The binder covers a surface of the DUF960 domain-containing protein from Bacillus where strands bearing nonpolar and aromatic side chains lie beside loops rich in acidic residues.

Target sequence: MANELNISGVSPILLQHIKKWRLYRETDRDAIYTIELAAVYHSRTIVVLFKDVSAVTIRDMETLSDLSDGLLHIEMQPQGMYLVEEWEEQTFRFYCRQYEVTEVE

Starting binder sequence: SLEEERQRLIRRMEKLSELYEKVQKYVKSEELDEKKAELERLIAFAKENTGEESVKEAKEIHFNLKLWIQDLMNN

Modelled complex:
Amino acid sequence: MANELNISGVSPILLQHIKKWRLYRETDRDAIYTIELAAVYHSRTIVVLFKDVSAVTIRDMETLSDLSDGLLHIEMQPQGMYLVEEWEEQTFRFYCRQYEVTEVE
Amino acid sequence: SLEEERQRLIRRMEKLSELYEKVQKYVKSEELDEKKAELERLIAFAKENTGEESVKEAKEIHFNLKLWIQDLMNN
């Protein structure tokens, strides 16, 4: 029962060291975007890939570039999309269809 | 610089205080009033104390208050 890295159903979660925040397209033939967030959670480095993102809001580039930790909120909405936002400073907010969590060795 | 770190910390704590009001919409907890008061005292402390050790102490307490929100919302 190793549930220590499972962030499904856990929100908000405190991310201690946000190492990477990237927005990119997986392919040049459509407008399907992914956000990659790499951070420390429970003393381990995790990468969360948020798939098929939309309605991306960034408070401002200075605040995002200063982001070292944060309270990540992920909530399933009635329409079947996840709302993802940083709760303390509201650094970012977006929707996504799904997300995947991996641990980086 | 230390002064920039202190001002950023104060800003983050003020934002956290606003978040405590939002949390009340998700979960009812009498401890929320006590924790918000603790946070307000921490803000006042950080505004009045500019030394490196004071800033470090305030950062640690601020982090623990965020951990408390995480625990509250997930229990």

The binder is a 75-residue minibinder. Its helix 1 runs along target W87, E88 and E89, while helix 3 lies over the strand that includes target P12 and L14. All structures and effects described here come from computation, and none from experiment. Mutations are always in the binder, and target residues are marked as such.

## Candidate 1

Q: What do R11H and F63W do to the starting design?

A: They are predicted to strengthen binding. On helix 3, W63 keeps the phenylalanine's packing against target L14 and Q16, and its larger ring also reaches target D69. On helix 1, H11 gives up a salt bridge to target E89, and R8 loses one to target D66. The added packing may help, but the two mutations are not separated here. Both are carried forward.

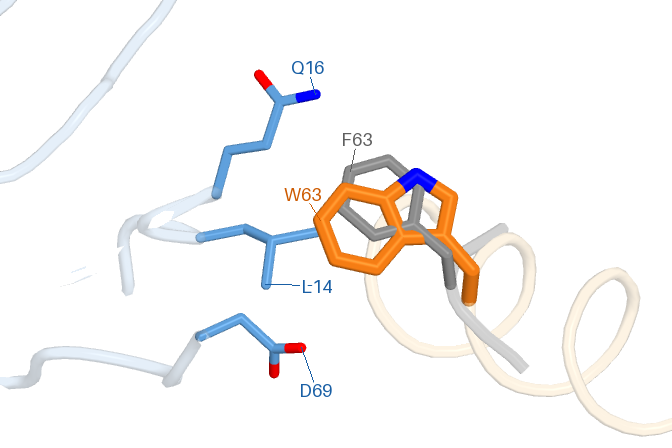
F63W beside target L14, Q16 and D69, with the old side chain in gray, the new in orange and target residues in blue. These views use one predicted model apiece and draw its polar contacts as dashes; only those that persist from model to model count as bonds in the text.

## Candidate 2

Q: What follows from adding L19Y on helix 1?

A: The design is predicted to bind more tightly. Leucine rests only against target W87, whereas tyrosine fits against target P12, L71, H73 and W87 and hydrogen-bonds to that histidine. Nearby, K15 gains a backbone hydrogen bond to target W87. A ring with a polar tip seems to suit this partly nonpolar patch, outweighing the loss of salt bridges to target D69. L19Y joins the best design so far.

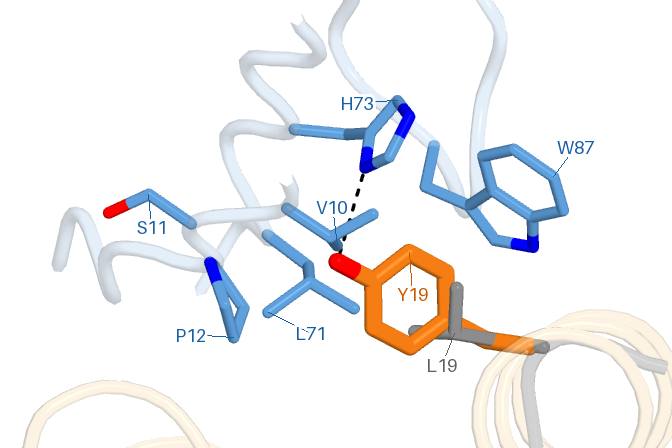
L19Y among target P12, L71, H73 and W87, with the old binder laid onto the new pose.

## Candidate 3

Q: How does Y26Q, farther along helix 1, compare?

A: Predicted binding is about the same. Tyrosine lies against target S8 and V10 and hydrogen-bonds to target E75. Glutamine keeps only the contact with target S8, but adds a hydrogen bond there, which may compensate. Y26 stays.

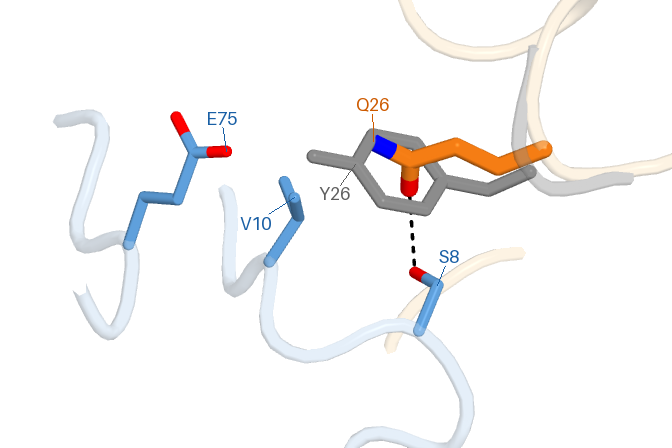
Y26Q near target S8, V10 and E75.

## Candidate 4

Q: What happens when Y19Q is paired with Q70M?

A: This candidate is far less likely to bind, by the model, and is dropped. It cannot be placed reliably on the target, so its contacts are unknown. The mutations remove the ring that sits among target P12, L71, H73 and W87, and the helix 3 amide that hydrogen-bonds to target Y41 and the backbone of target L14. Either loss could be responsible.

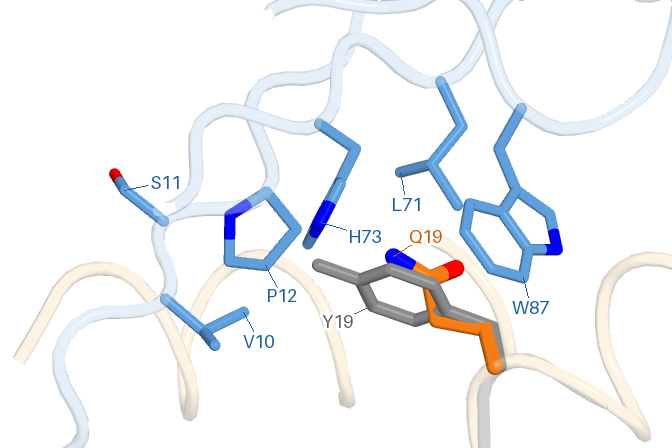
Y19Q laid onto the earlier design's pose, near target P12, L71, H73 and W87.

## Candidate 5

Q: How do R8S, H11R and K15G, all on helix 1, fare together?

A: They are computed to be unfavorable. Serine loses the salt bridge from R8 to target E89, and R11 finds no lasting partner. Glycine keeps the backbone hydrogen bond to target W87 but has no side chain to lay against target W87 and E88. R12 also loses several polar contacts. Trimming long, positive side chains probably loosens the hold on these acidic loops, and the set is discarded.

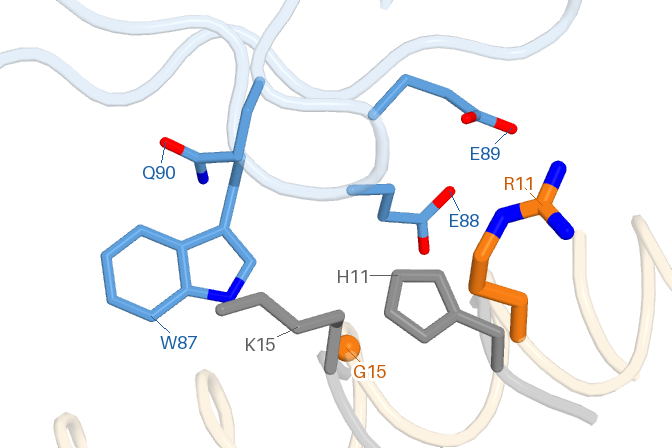
K15G and H11R beside target W87, E88, E89 and Q90.

## Candidate 6

Q: What is the effect of R12N with K22Y?

A: The model sees little change, and neither is kept. N12 still touches target E88 and E89, but lacks arginine's salt bridges to them and its hydrogen bonds to the backbone of target S68 and D69. Y22 trades a salt bridge to target E75 for a hydrogen bond and leaves target H73 and W87. New hydrogen bonds from R8 and H11 to the target backbone may offset these losses.

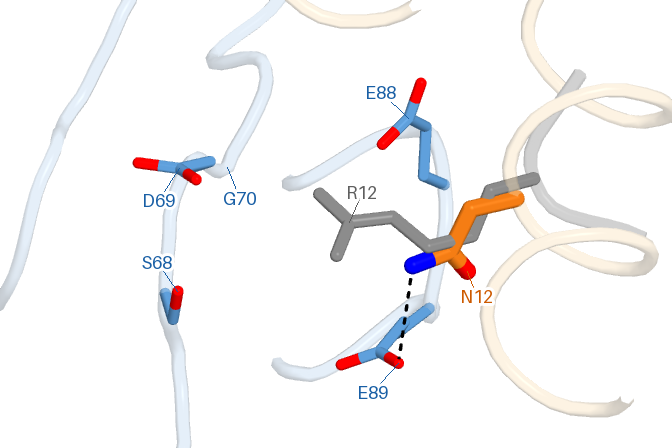
R12N beside target S68, D69, E88 and E89.

## Candidate 7

Q: On helix 3, what do H62R and Q70W bring?

A: They bring a predicted loss. R62 replaces a hydrogen bond to target E88 with salt bridges to target D69 and E88. W70 spreads over target P12, I13, L14 and Y41 and bonds to the backbone of target P12, but loses glutamine's hydrogen bonds to target L14 and Y41. W63 and L67 also come away from target L14, so the bulky ring may disturb its neighbors. The pair is set aside.

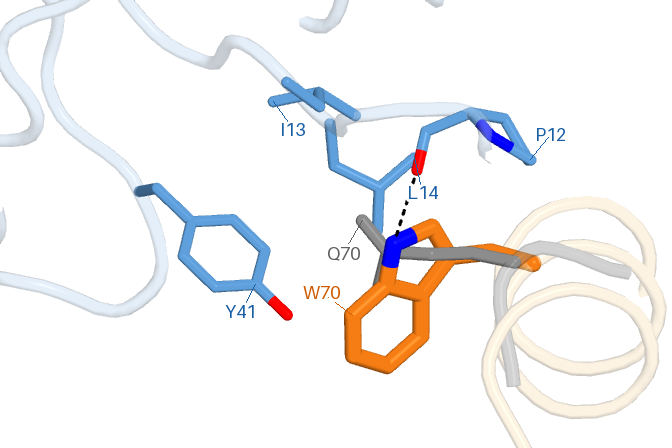
Q70W against target P12, I13, L14 and Y41.

## Candidate 8

Q: How does the design respond to R12F, K15R and Q70F?

A: It is predicted to bind much more weakly, so none is retained. Both phenylalanines touch the target, but F12 cannot make arginine's salt bridges and hydrogen bonds in the acidic loops, and F70 cannot hydrogen-bond to target L14 or Y41. R15 keeps lysine's contacts and adds target Q90. The lost polar contacts are a plausible cause, though no single mutation can be blamed.

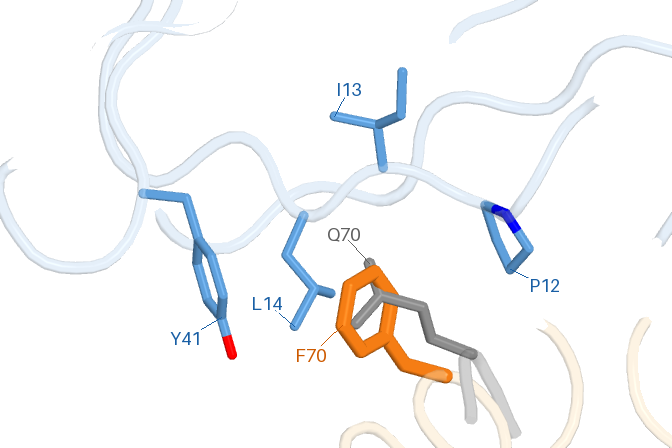
Q70F against target P12, I13, L14 and Y41.

## Candidate 9

Q: What does H62W do on its own?

A: It is predicted to weaken binding greatly. Histidine hydrogen-bonds to target E88, while tryptophan loses that bond and leans on target D69. A large, mostly nonpolar ring is probably a poor neighbor for these carboxylates, which favor water or polar partners. H62 stays.

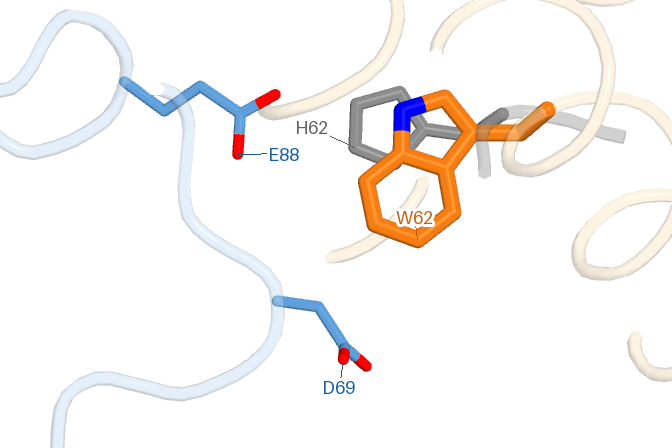
H62W near target D69 and E88.

## Candidate 10

Q: What comes of combining L16R, E18M and K66E?

A: The result is a large predicted loss. R16 gains a salt bridge to target E88 and a hydrogen bond to the backbone of target D69, the very contacts that position 66 gives up. Position 18 only grazes target W87 either way. Placing a negative E66 near acidic loops is the likeliest cause, although it is not tested alone. All are dropped.

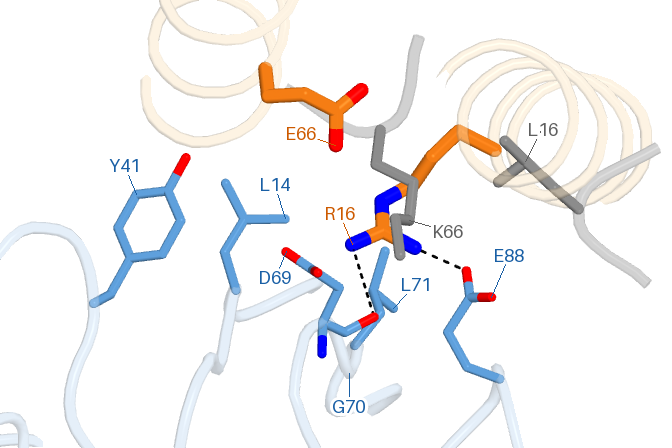
L16R and K66E near target L14, D69, L71 and E88.

## Candidate 11

Q: How do K15H, Y26V and Q70L compare with the best design so far?

A: By the model, they make binding less likely. H15 shifts from target W87 toward target E89 and Q90, bonding to the backbone of target E88, and the short V26 makes no stable contact. L70 touches target P12 and L14 without glutamine's hydrogen bonds. R12 and H62 lose hydrogen bonds too, so the cost may be spread across the interface. None is carried forward.

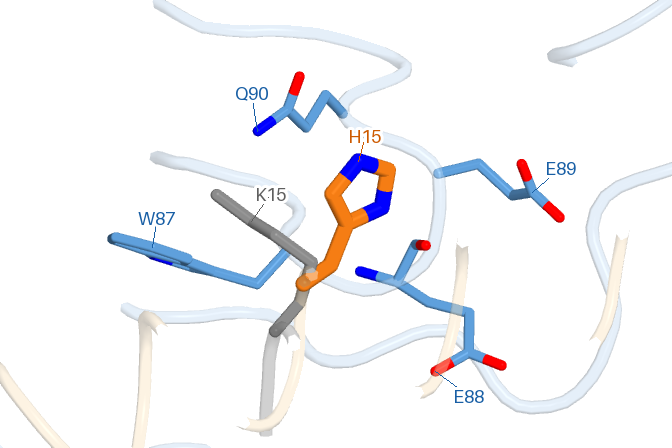
K15H beside target W87, E88, E89 and Q90.

## Candidate 12

Q: What happens with K15R, Q70S and N74L?

A: The combination is computed to be strongly unfavorable and is discarded. R15 preserves the contacts with target W87 and E88. S70 still bonds to the backbone of target L14 but no longer to target Y41. L74 touches target L5, giving up asparagine's hydrogen bonds to target S11 and the backbone of target P12. This suggests that the amides of helix 3 help fasten it to the strand.

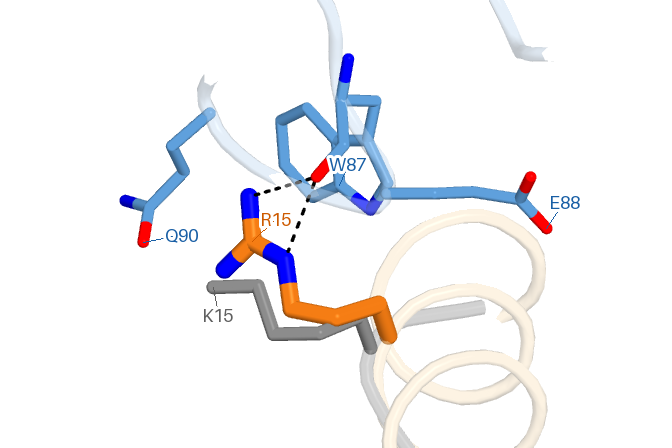
K15R beside target W87, E88 and Q90.

## Candidate 13

Q: What do the adjacent mutations E18M and Y19E do?

A: They make the design far less likely to bind, by the model, and are not kept. No reliable bound arrangement emerges. Beforehand, E18 only brushes target W87, whereas Y19 nestles among target P12, L71, H73 and W87. Exchanging that ring for a charge that is costly to bury is the more probable cause.

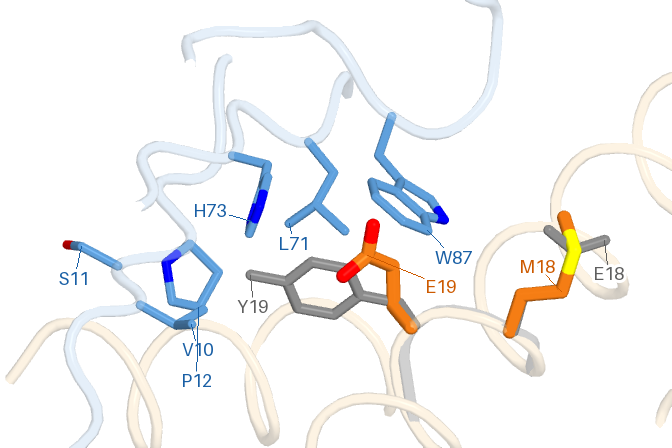
Y19E and E18M laid onto the earlier design's pose, near target P12, L71, H73 and W87.

## Candidate 14

Q: How does the set H11N, Y26N and L67R fare?

A: Computed binding is essentially unchanged. Neither asparagine holds a steady contact, and R67 merely skims target L14 and H42, where leucine rests against target L14 and Y41. R8 gains packing against target E89. The replaced side chains appear to contribute modestly, and the best design so far stands.

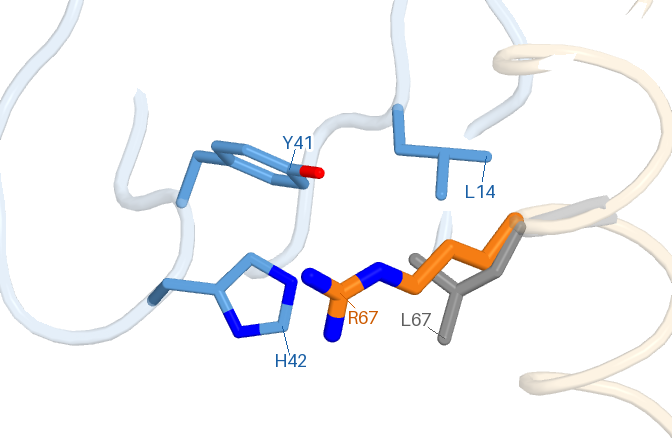
L67R near target L14, Y41 and H42.

## Candidate 15

Q: What if H11R alone restores the starting residue?

A: It makes no clear difference to predicted binding. Histidine scarcely reaches target E88, and arginine settles on no partner. This hints that F63W matters more than R11H in candidate 1, although the surrounding design now differs. H11 stays.

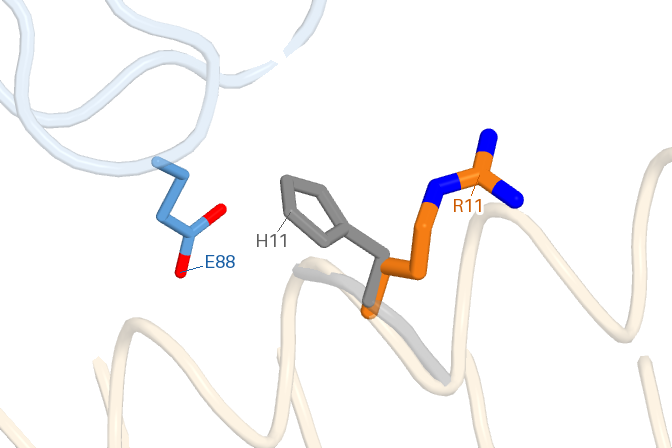
H11R near target E88.

## Candidate 16

Q: What is the effect of K15R with Y26E?

A: The pair is computed to be roughly neutral and is not adopted. R15 adds a hydrogen bond to the backbone of target W87 and packing against target Q90. E26 loses tyrosine's contacts and only grazes target I7 and S8. Unless the effects cancel, both are tolerated, which points away from K15R as the cause of the predicted losses in candidates 8 and 12.

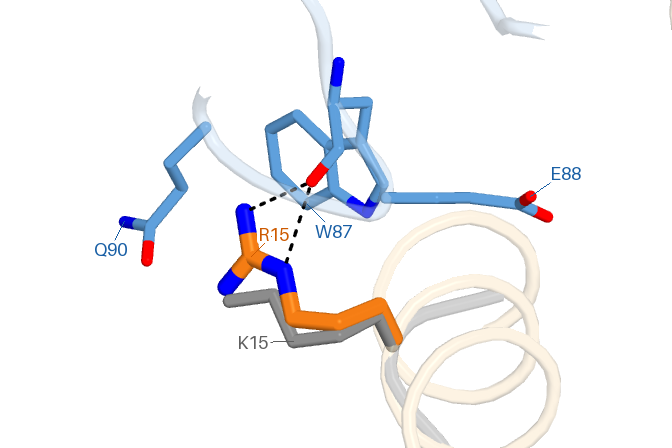
K15R alongside target W87, E88 and Q90.

## Candidate 17

Q: What comes of R12K, W63F and I69L together?

A: They give a predicted gain. K12 keeps the hydrogen bonds to the backbone of target S68 and D69 but loses the salt bridges to target E88 and E89. F63 covers target L14 and Q16 without reaching target D69, and position 69 of the binder hardly meets target P12 either way. R8 and H11 gain hydrogen bonds to the backbone of target D66 and E88, respectively. These mixed changes do not clearly explain the result. All three mutations enter the best design so far.

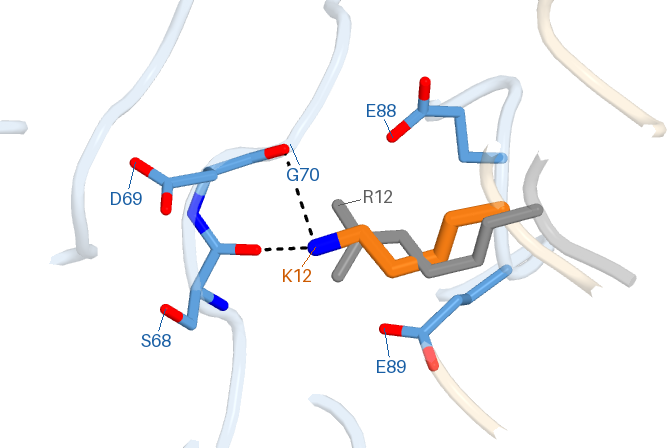
R12K beside target S68, D69, E88 and E89.

## Candidate 18

Q: How does Y26R affect this design?

A: Predicted binding stays about level. Tyrosine here lies against target S8 and V10. Arginine keeps the latter contact, hydrogen-bonds to the backbone of target S8 and forms a salt bridge with target E75. Such bonds may be worth little at the rim of an interface, where water competes for them. Y26 stays.

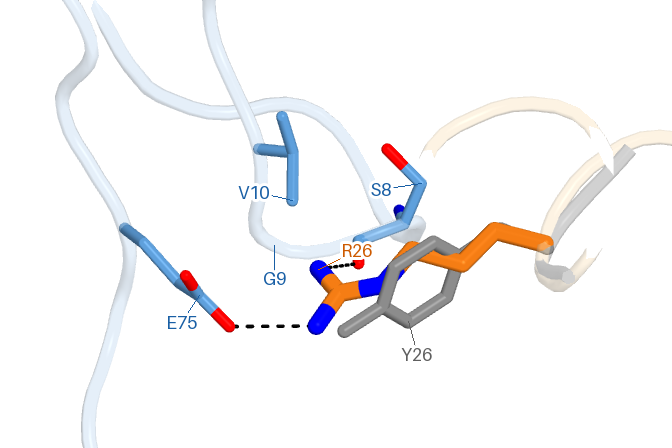
Y26R near target S8, V10 and E75.

## Candidate 19

Q: What does the aromatic exchange Y19W do?

A: It is predicted to weaken binding sharply and is not kept. Tryptophan still meets target P12, H73 and W87 and adds target V10 and S11, but loses target L71 and the hydrogen bond to target H73. R8 and K12 also lose hydrogen bonds to the target backbone. The site seems to favor tyrosine's particular shape and hydroxyl over a larger ring.

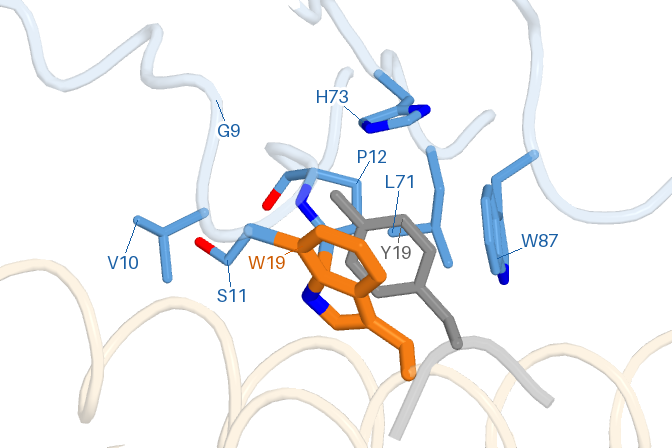
Y19W among target V10, S11, P12, L71, H73 and W87.

## The final design

The best design overall is candidate 17, which is predicted to bind far more tightly than the start. It carries R11H, R12K, L19Y and I69L, with position 63 back at phenylalanine.

Final binder sequence: SLEEERQRLIHKMEKLSEYYEKVQKYVKSEELDEKKAELERLIAFAKENTGEESVKEAKEIHFNLKLWLQDLMNN

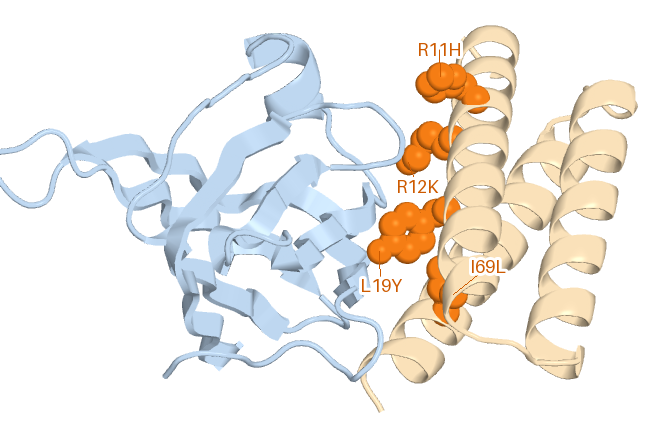
The final complex, with the target in pale blue, the binder in pale orange and side chains that differ from the start as orange spheres.

## What this target wants

The predictions most clearly favor tyrosine at binder position 19, packed among target P12, L71, H73 and W87 and hydrogen-bonded to the histidine. Leucine and tryptophan both do less well in direct comparisons. Histidine at position 62, bonded to target E88, is likewise strongly preferred to tryptophan.

Evidence from combined mutations is less certain. It favors the amides Q70 and N74 for hydrogen bonds along the target strand, a positive K66 beside target E88, and long, positive side chains at positions 8 and 15. Lysine or arginine suits position 12, though asparagine is tolerated in one pairing. Either phenylalanine or tryptophan at position 63 covers target L14 and Q16, and positions 11 and 26 accept varied residues.

The predictions argue against replacing Y19, placing a bulky nonpolar ring at position 62, reversing the charge at position 66, or trading the hydrogen bonds of positions 70 and 74 for nonpolar packing.